# Tuning a minibinder against ribosomal protein uL24

The surface this binder covers on bacterial large ribosomal subunit protein uL24 is mostly β-strand, with a little helix and loop. Its chemistry mixes hydrophobic side chains with many arginines and lysines.

Target sequence: MPARIKKGDNVTVLSGKDKGRGGKVLRVYPKDKLLLIEGINLKKRHRRPRKAGEKGSIVQMPAPMPISKVMIQCPNCQKAARVKIKIMDNGEKKRSCKKCEVEF

Starting binder sequence: GPKEELAYTREEFERLSDAEQGRALAEMIARADDYTESSLITLYELGVDFLMKMIDELSDEEVERMEEAYTRLFERLA

The predicted pose of the binder on its target:
Amino acid sequence: MPARIKKGDNVTVLSGKDKGRGGKVLRVYPKDKLLLIEGINLKKRHRRPRKAGEKGSIVQMPAPMPISKVMIQCPNCQKAARVKIKIMDNGEKKRSCKKCEVEF
Amino acid sequence: GPKEELAYTREEFERLSDAEQGRALAEMIARADDYTESSLITLYELGVDFLMKMIDELSDEEVERMEEAYTRLFERLA
């Protein structure tokens, strides 16, 4: 079955700390049902200052996240939308936006 | 040769002491080339979780070393 979300798509996060934010898909892990999104799902903690008077620091590490927590952002209408697979006259498969029906 | 799964499941790893977790992560990261992609994803997640859990108990040198190791592992995944 063709993947609905591909590297290079823009996606919107549906739940969690990044809900409502989005970014470009950098990589998809189909077997694990995960993807990596630019600037999204950063694990971070503030580290205590080591000495009196010093600022603490922030440690950040990006992480892949479940594909189920995102939705494709349609490049035409700029809205998060489900897609349907359309079979073209030449047999090729295309994604179409369920909201505006434009293919992409 | 065929790629391997991690030496520990998540449950097995979580039952280890903090010191044992640190050693297990170091050993598994040293063998990163032997693991499947799914195992590398899990290893990265375990490593990041460990670092975040221990961040105020580790020395600056230990944090820096772990950040470098996990960043290199992430680069394999990205």

The 78-residue binder meets the target mainly through helices 3 and 4. Every structure and binding outcome here is computed, and none has been measured. Each trial mutates the parent sequence, meaning the best design so far, and only a predicted improvement is carried forward.

## Trial 1: T71I

Binder T71, in helix 4, only grazes target M61. Owing to T71I, the complex is predicted to weaken sharply. The variant has no reliable pose. Losing the hydroxyl or adding bulk might disturb the helix's packing, but so faint a contact does not explain the drop.

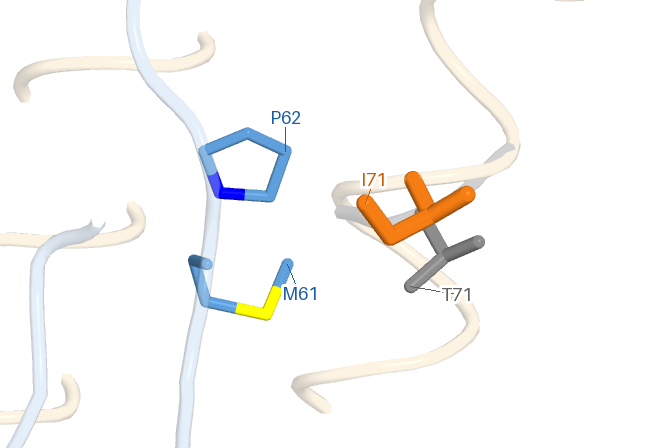
T71I laid onto the parent's pose near target M61 and P62, with the old side chain gray, the new one orange and target residues blue. The close-ups each come from a single predicted structure, whose polar contacts are dashed; only those that persist from model to model count as bonds in the text.

## Trial 2: I55V and F74A

Binder I55, in helix 3, lies against target R45, R47 and V59, while F74, in helix 4, rests on target L36 and P62. After I55V and F74A, the binder is predicted to bind tighter, and both mutations enter the parent sequence.

V55 keeps the same partners, and A74 only brushes the target. Binder Y44 now reaches target L36, and binder I41 and E45 reach target P64. Less bulk may let helix 3 settle closer, though this trial cannot credit either mutation alone.

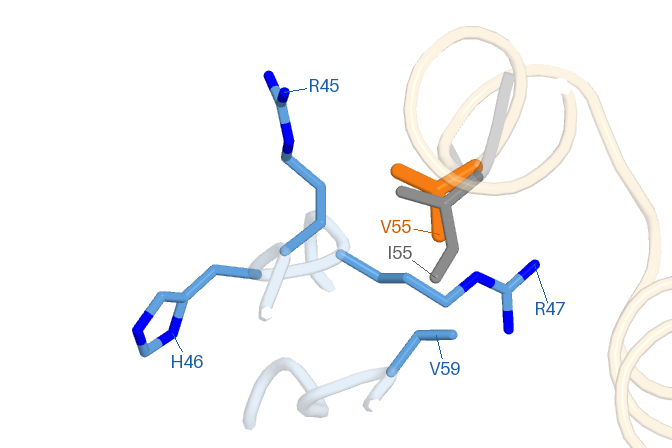
I55V beside target R45, H46, R47 and V59, with the old binder laid onto the new pose.

## Trial 3: I41W and D56W

In helix 3, binder I41 touches target Y29, L34 and P64, and binder D56 forms a salt bridge and a hydrogen bond with target R48. Following I41W and D56W, the modelled complex is far less stable. No dependable arrangement emerges. Either tryptophan could crowd the interface, and the acidic partner for target R48 is gone.

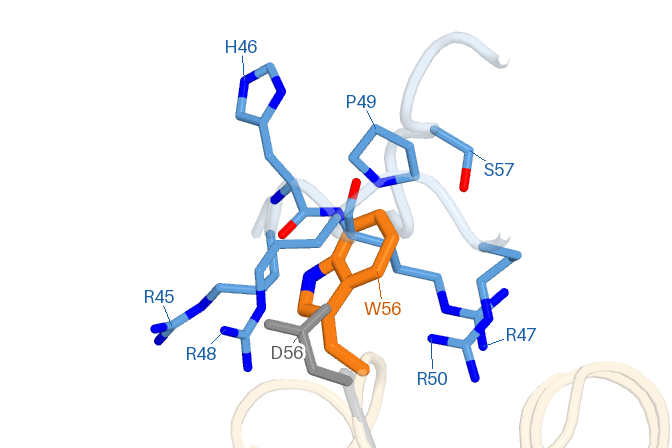
D56W laid onto the parent's pose, near target residues including R47, R48 and R50.

## Trial 4: V55Q and A74Q

Binder V55 sits among target R45, R47 and V59, while binder A74 skims target L26, R27 and L36. One would expect the V55Q/A74Q variant to bind much more weakly than the parent sequence. Its placement is uncertain. Glutamine is longer and more polar than either original residue, so it may fit poorly at either site.

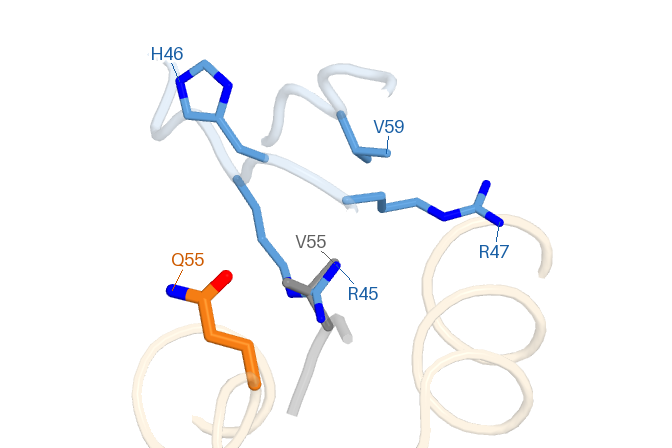
V55Q with target R45, H46, R47 and V59.

## Trial 5: L73Y

Binder L73, in helix 4, makes a backbone hydrogen bond to target R27. Once L73Y is made, the binder is predicted to grip far more loosely. The tyrosine hardly meets that arginine, binder S38 loses its hydrogen bond to target D32, and binder I41 leaves target P64. Perhaps the larger ring shifts how the two helices sit together.

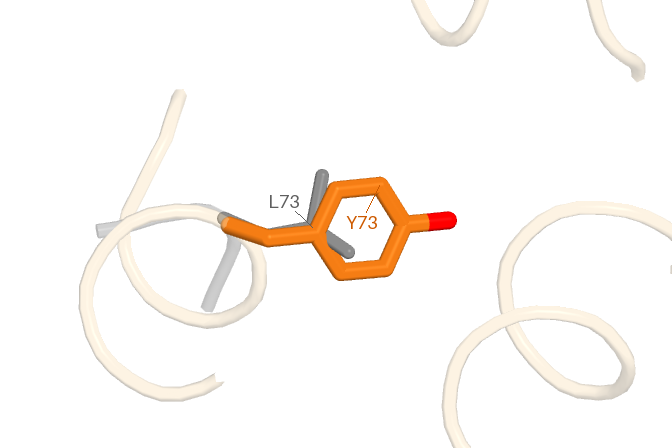
L73Y, with no target residue near enough to draw.

## Trial 6: I41M and V63F

Binder I41 contacts target Y29, L34 and P64, and binder V63, in helix 4, contacts target V59. When I41M and V63F are introduced, predicted binding declines steeply. There is no trustworthy pose to inspect. Both replacements are hydrophobic, which suggests a problem of size or shape at one or both positions.

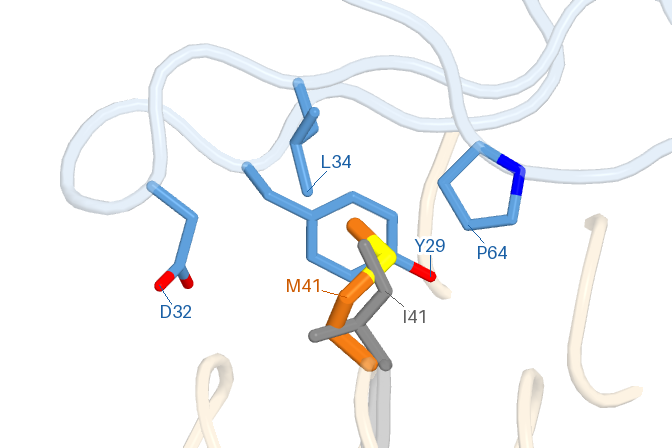
I41M laid onto the parent's pose, with target Y29, D32, L34 and P64.

## Trial 7: D56N

Binder D56 pairs with the charge of target R48 and hydrogen-bonds to its backbone. Owing to D56N, the computed complex weakens greatly, and the binder cannot be placed with confidence. Asparagine is nearly the same size as aspartate but neutral, so this single mutation points to the carboxylate as important in the target's arginine-rich stretch.

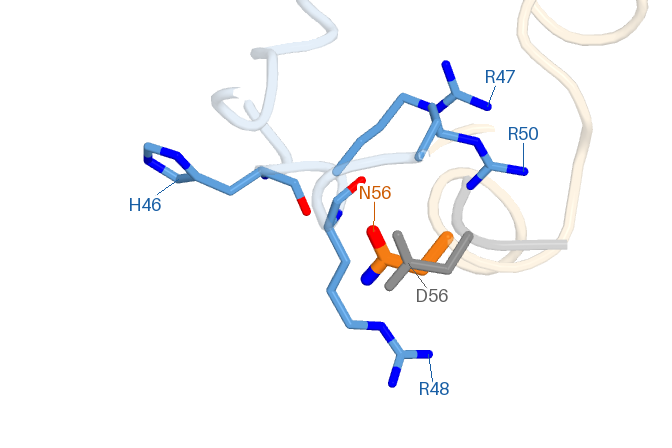
D56N laid onto the parent's pose, with target H46, R47, R48 and R50.

## Trial 8: I41V

Binder I41 spans target Y29, L34 and P64. After I41V, the binder is expected to bind tighter, and the mutation joins the parent sequence.

Of those partners, V41 retains only Y29. Binder L73 also loses its hydrogen bond to target R27, and binder E75 its packing with target L26. Lost contacts do not explain a gain, though removing one methyl group might ease a tight fit.

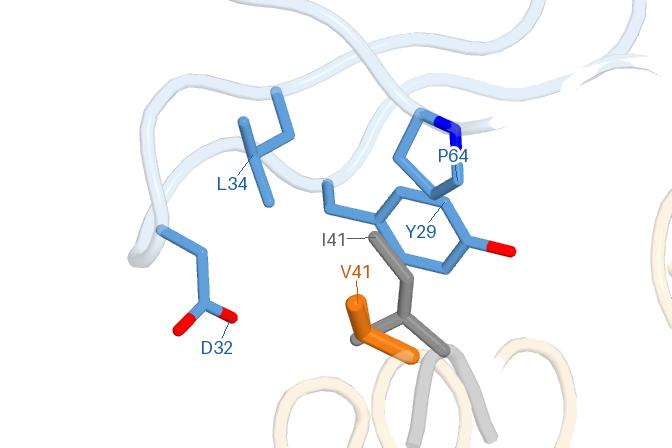
I41V with target Y29, D32, L34 and P64.

## Trial 9: M52F and T71S

Binder M52, in helix 3, stretches across target K43, R45, V59, Q60 and M61, while binder T71 just reaches M61. Following M52F and T71S, the complex is predicted to be much less stable.

F52 picks up target K44 but gives up Q60 and M61, and S71 remains marginal. Binder V48 and V63 lose packing, although binder D56 gains a salt bridge to target R45. A rigid ring may follow this surface less well than flexible methionine, but T71S could also contribute.

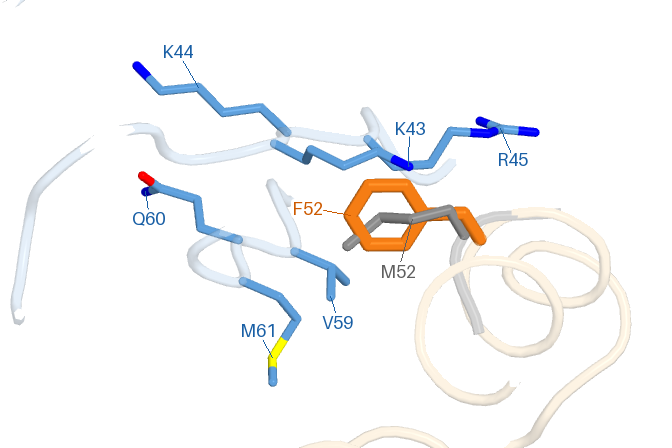
M52F with target K43, K44, R45, V59, Q60 and M61.

## Trial 10: K53G and A74I

Binder K53, in helix 3, lightly touches target R45, and binder A74 grazes target L26, R27, Y29 and L36. One would expect the K53G/A74I variant to bind far more weakly. No clear binding mode appears. Glycine could destabilize helix 3, isoleucine could overfill the space at position 74, or both.

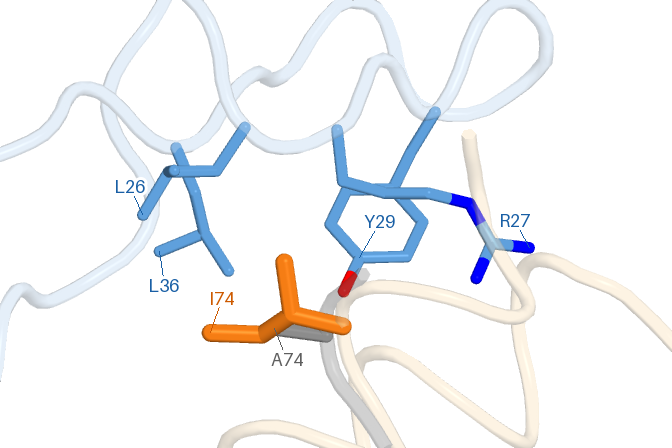
A74I laid onto the parent's pose, with target L26, R27, Y29 and L36.

## Trial 11: S59T and A74S

Binder S59, in the loop between helices 3 and 4, makes a backbone hydrogen bond to target R47, while binder A74 has only glancing contacts around target R27. Once S59T and A74S are made, the predicted grip is about as tight as before, so neither is kept.

T59 preserves the backbone bond, and S74 makes one to target R27. Both changes are probably modest enough to leave the fit intact.

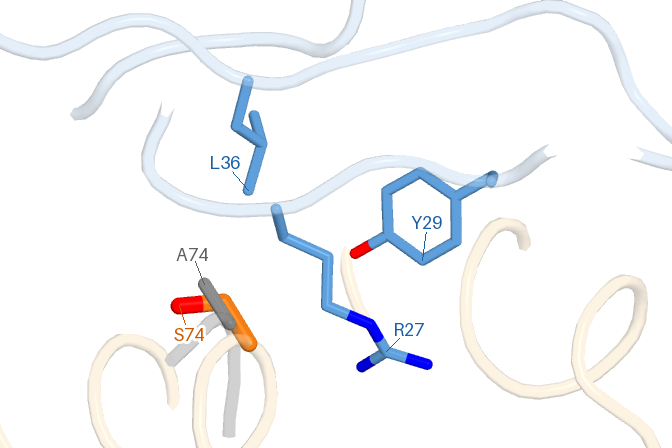
A74S with target R27, Y29 and L36.

## Trial 12: V55I and A74H

Binder V55 nestles against target R45, R47 and V59, and binder A74 skims the patch around target L36. When V55I and A74H are introduced, computed binding falls sharply. The pose is unresolved. Isoleucine at 55 allowed a defined interface in the starting design, which casts suspicion on the bulky histidine without isolating it.

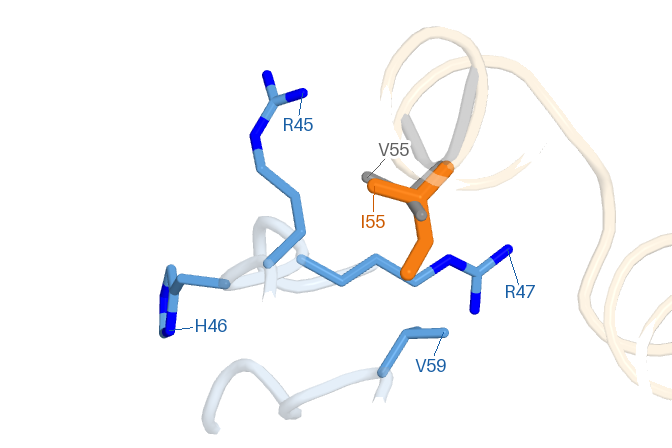
V55I laid onto the parent's pose, with target R45, H46, R47 and V59.

## Trial 13: A74F

This mutation restores the starting residue where binder A74 brushes target L26, R27, Y29 and L36. Owing to A74F, the modelled complex weakens greatly.

The ring regains target L36 and P62, and binder L77 engages target R27 and Y29. However, binder Y44, E45 and V63 lose their packing against target L36, P64 and V59, respectively. Phenylalanine seems to buy local contacts at the expense of the wider fit, supporting a role for F74A in trial 2.

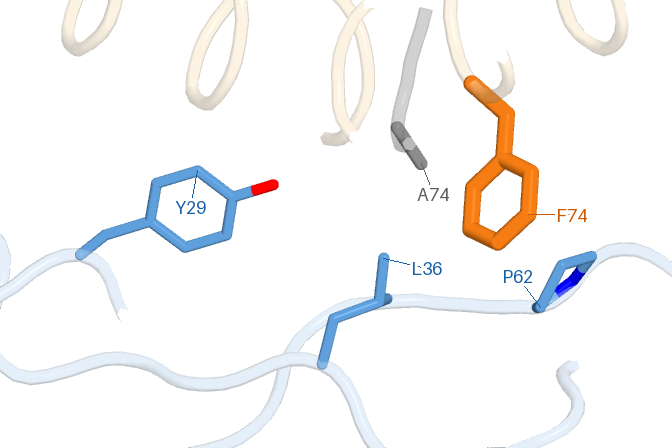
A74F with target Y29, L36 and P62.

## Trial 14: V41N and V55L

Binder V41 rests on target Y29, and binder V55 on target R45, R47 and V59. After V41N and V55L, the binder is predicted to bind much more loosely. Its new contacts cannot be read reliably. Asparagine may be too polar for the tyrosine contact, and leucine may be the wrong shape to replace compact valine.

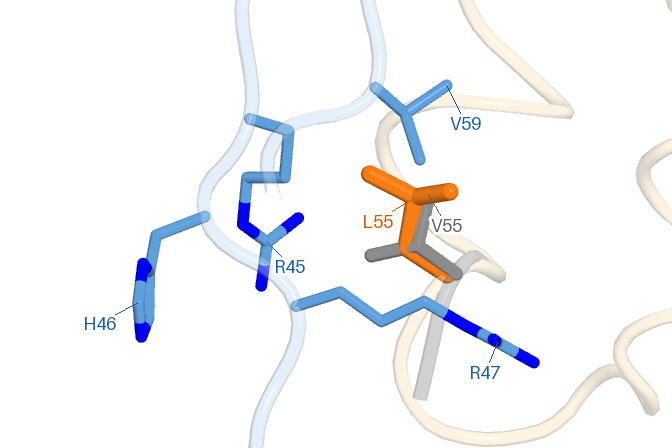
V55L laid onto the parent's pose, with target R45, H46, R47 and V59.

## Trial 15: E67Y

Binder E67, in helix 4, leans on target M61. Following E67Y, the computed complex is about equally stable, and the parent sequence stands. Tyrosine keeps that contact, while binder Y44 loses its packing with target P62. The carboxylate at 67 appears dispensable, as one might expect beside an uncharged methionine.

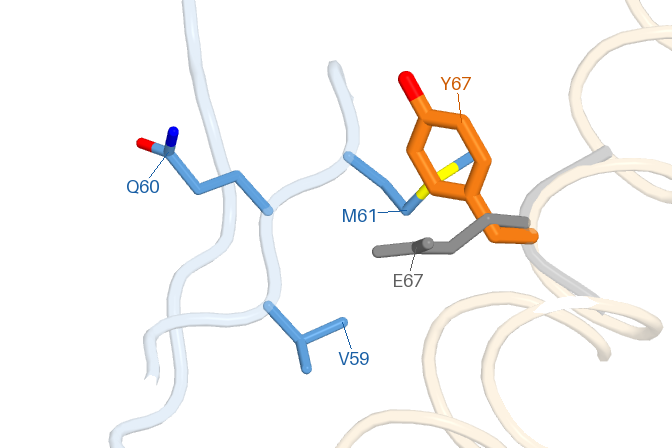
E67Y with target V59, Q60 and M61.

## Trial 16: V48S and Y70F

Binder V48, in helix 3, presses against target K43 and M61, while binder Y70, in helix 4, scarcely reaches M61. One would expect the V48S/Y70F variant to bind far more weakly. No convincing pose results. Serine probably sacrifices central hydrophobic packing, though losing the tyrosine hydroxyl may also matter.

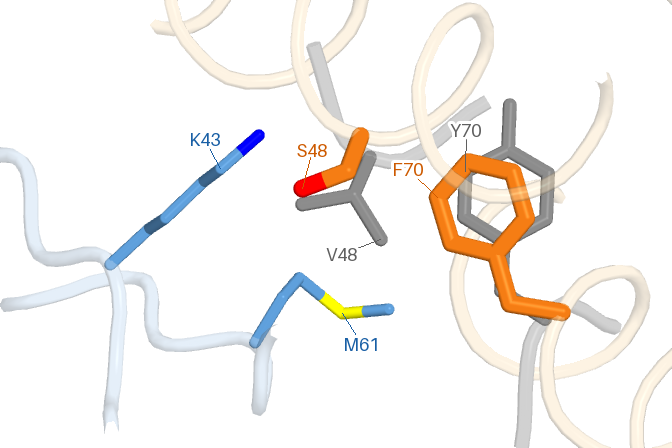
V48S and Y70F with target K43 and M61.

## Trial 17: Y70W and E75L

In helix 4, binder Y70 grazes target M61, and binder E75 makes a backbone hydrogen bond to target K7. Once Y70W and E75L are made, the predicted grip is much looser. The binder's position becomes uncertain. Extra bulk at 70 or the loss of an acid near the target's lysine could be responsible.

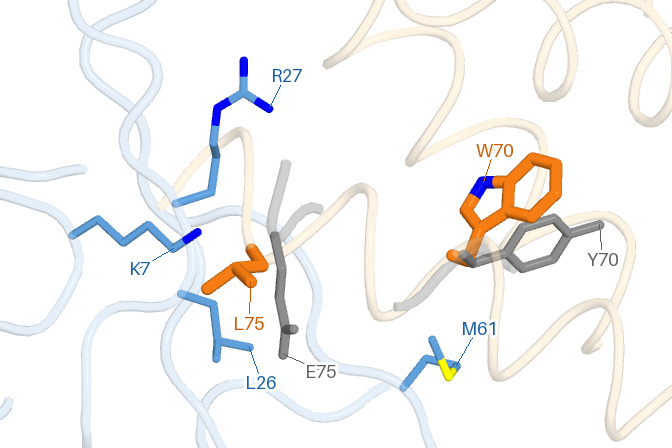
E75L and Y70W laid onto the parent's pose, with target K7, L26, R27 and M61.

## Trial 18: E45R and E67K

Binder E45, in helix 3, touches target P64, and binder E67 touches target M61. When E45R and E67K are introduced, predicted binding improves, and both enter the parent sequence.

Each new side chain keeps the old partner, plausibly through its long aliphatic stem. Those contacts do not explain the gain, nor does simple charge attraction on such a basic target. Interactions within the binder might improve, but neither mutation is tested alone.

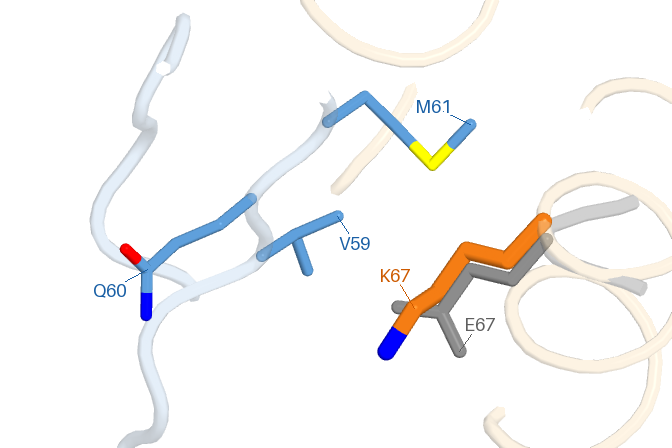
E67K with target V59, Q60 and M61.

## Trial 19: I29V

Binder I29, in helix 2, has no consistent contact with the target. After I29V, the binder is expected to bind about as before, so the mutation is dropped. V29 also stays off the interface, although binder L58 loses a backbone hydrogen bond to target R50. The fold presumably absorbs this small trim.

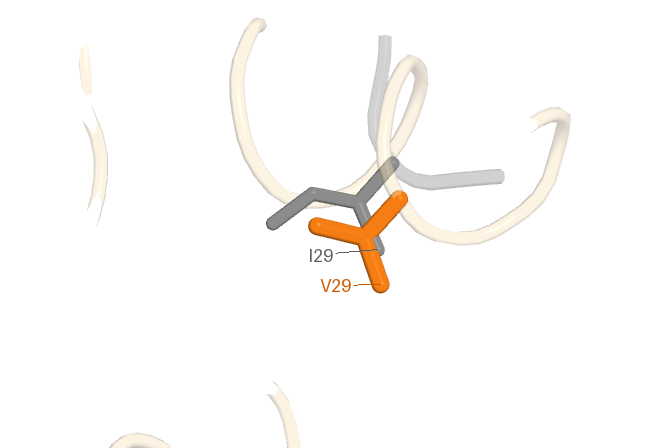
I29V, with no target residue near enough to draw.

## What this target wants from a binder

The best design comes from trial 18 and carries I41V, E45R, I55V, E67K and F74A. It is predicted to bind far better than the start, with a confidently modelled interface.

Final sequence: GPKEELAYTREEFERLSDAEQGRALAEMIARADDYTESSLVTLYRLGVDFLMKMVDELSDEEVERMKEAYTRLAERLA

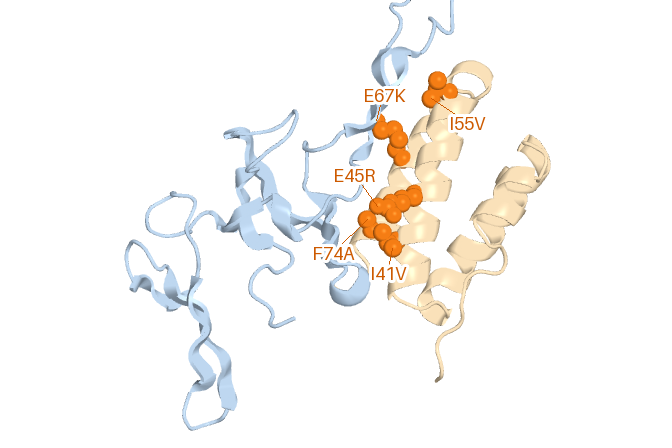
The final complex, with the target pale blue, the binder pale orange and the side chains that differ from the start as orange spheres.

The predictions favor a closely fitted hydrophobic face on helix 3. Binder V41 meets target Y29, and binder Y44 covers target L36, M61 and P64 while hydrogen-bonding to the P62 backbone. Compact V48 and V55 flank flexible M52 on the binder, together covering target V59, M61 and the neighboring basic side chains.

They also favor well-placed acids. Binder D56 against target R48 has the most direct support, while binder D49 and D60 pair with target K43 and R47 but are never varied. Acids are not needed everywhere, since long basic residues at binder 45 and 67 are favored as a pair.

Binder position 74 does best small, as alanine or serine. The predictions argue against bulk there, against neutralizing D56, and against T71I and L73Y despite their sparse contacts. Large or polar replacements for the interface valines also look risky, although that evidence comes mostly from paired mutations.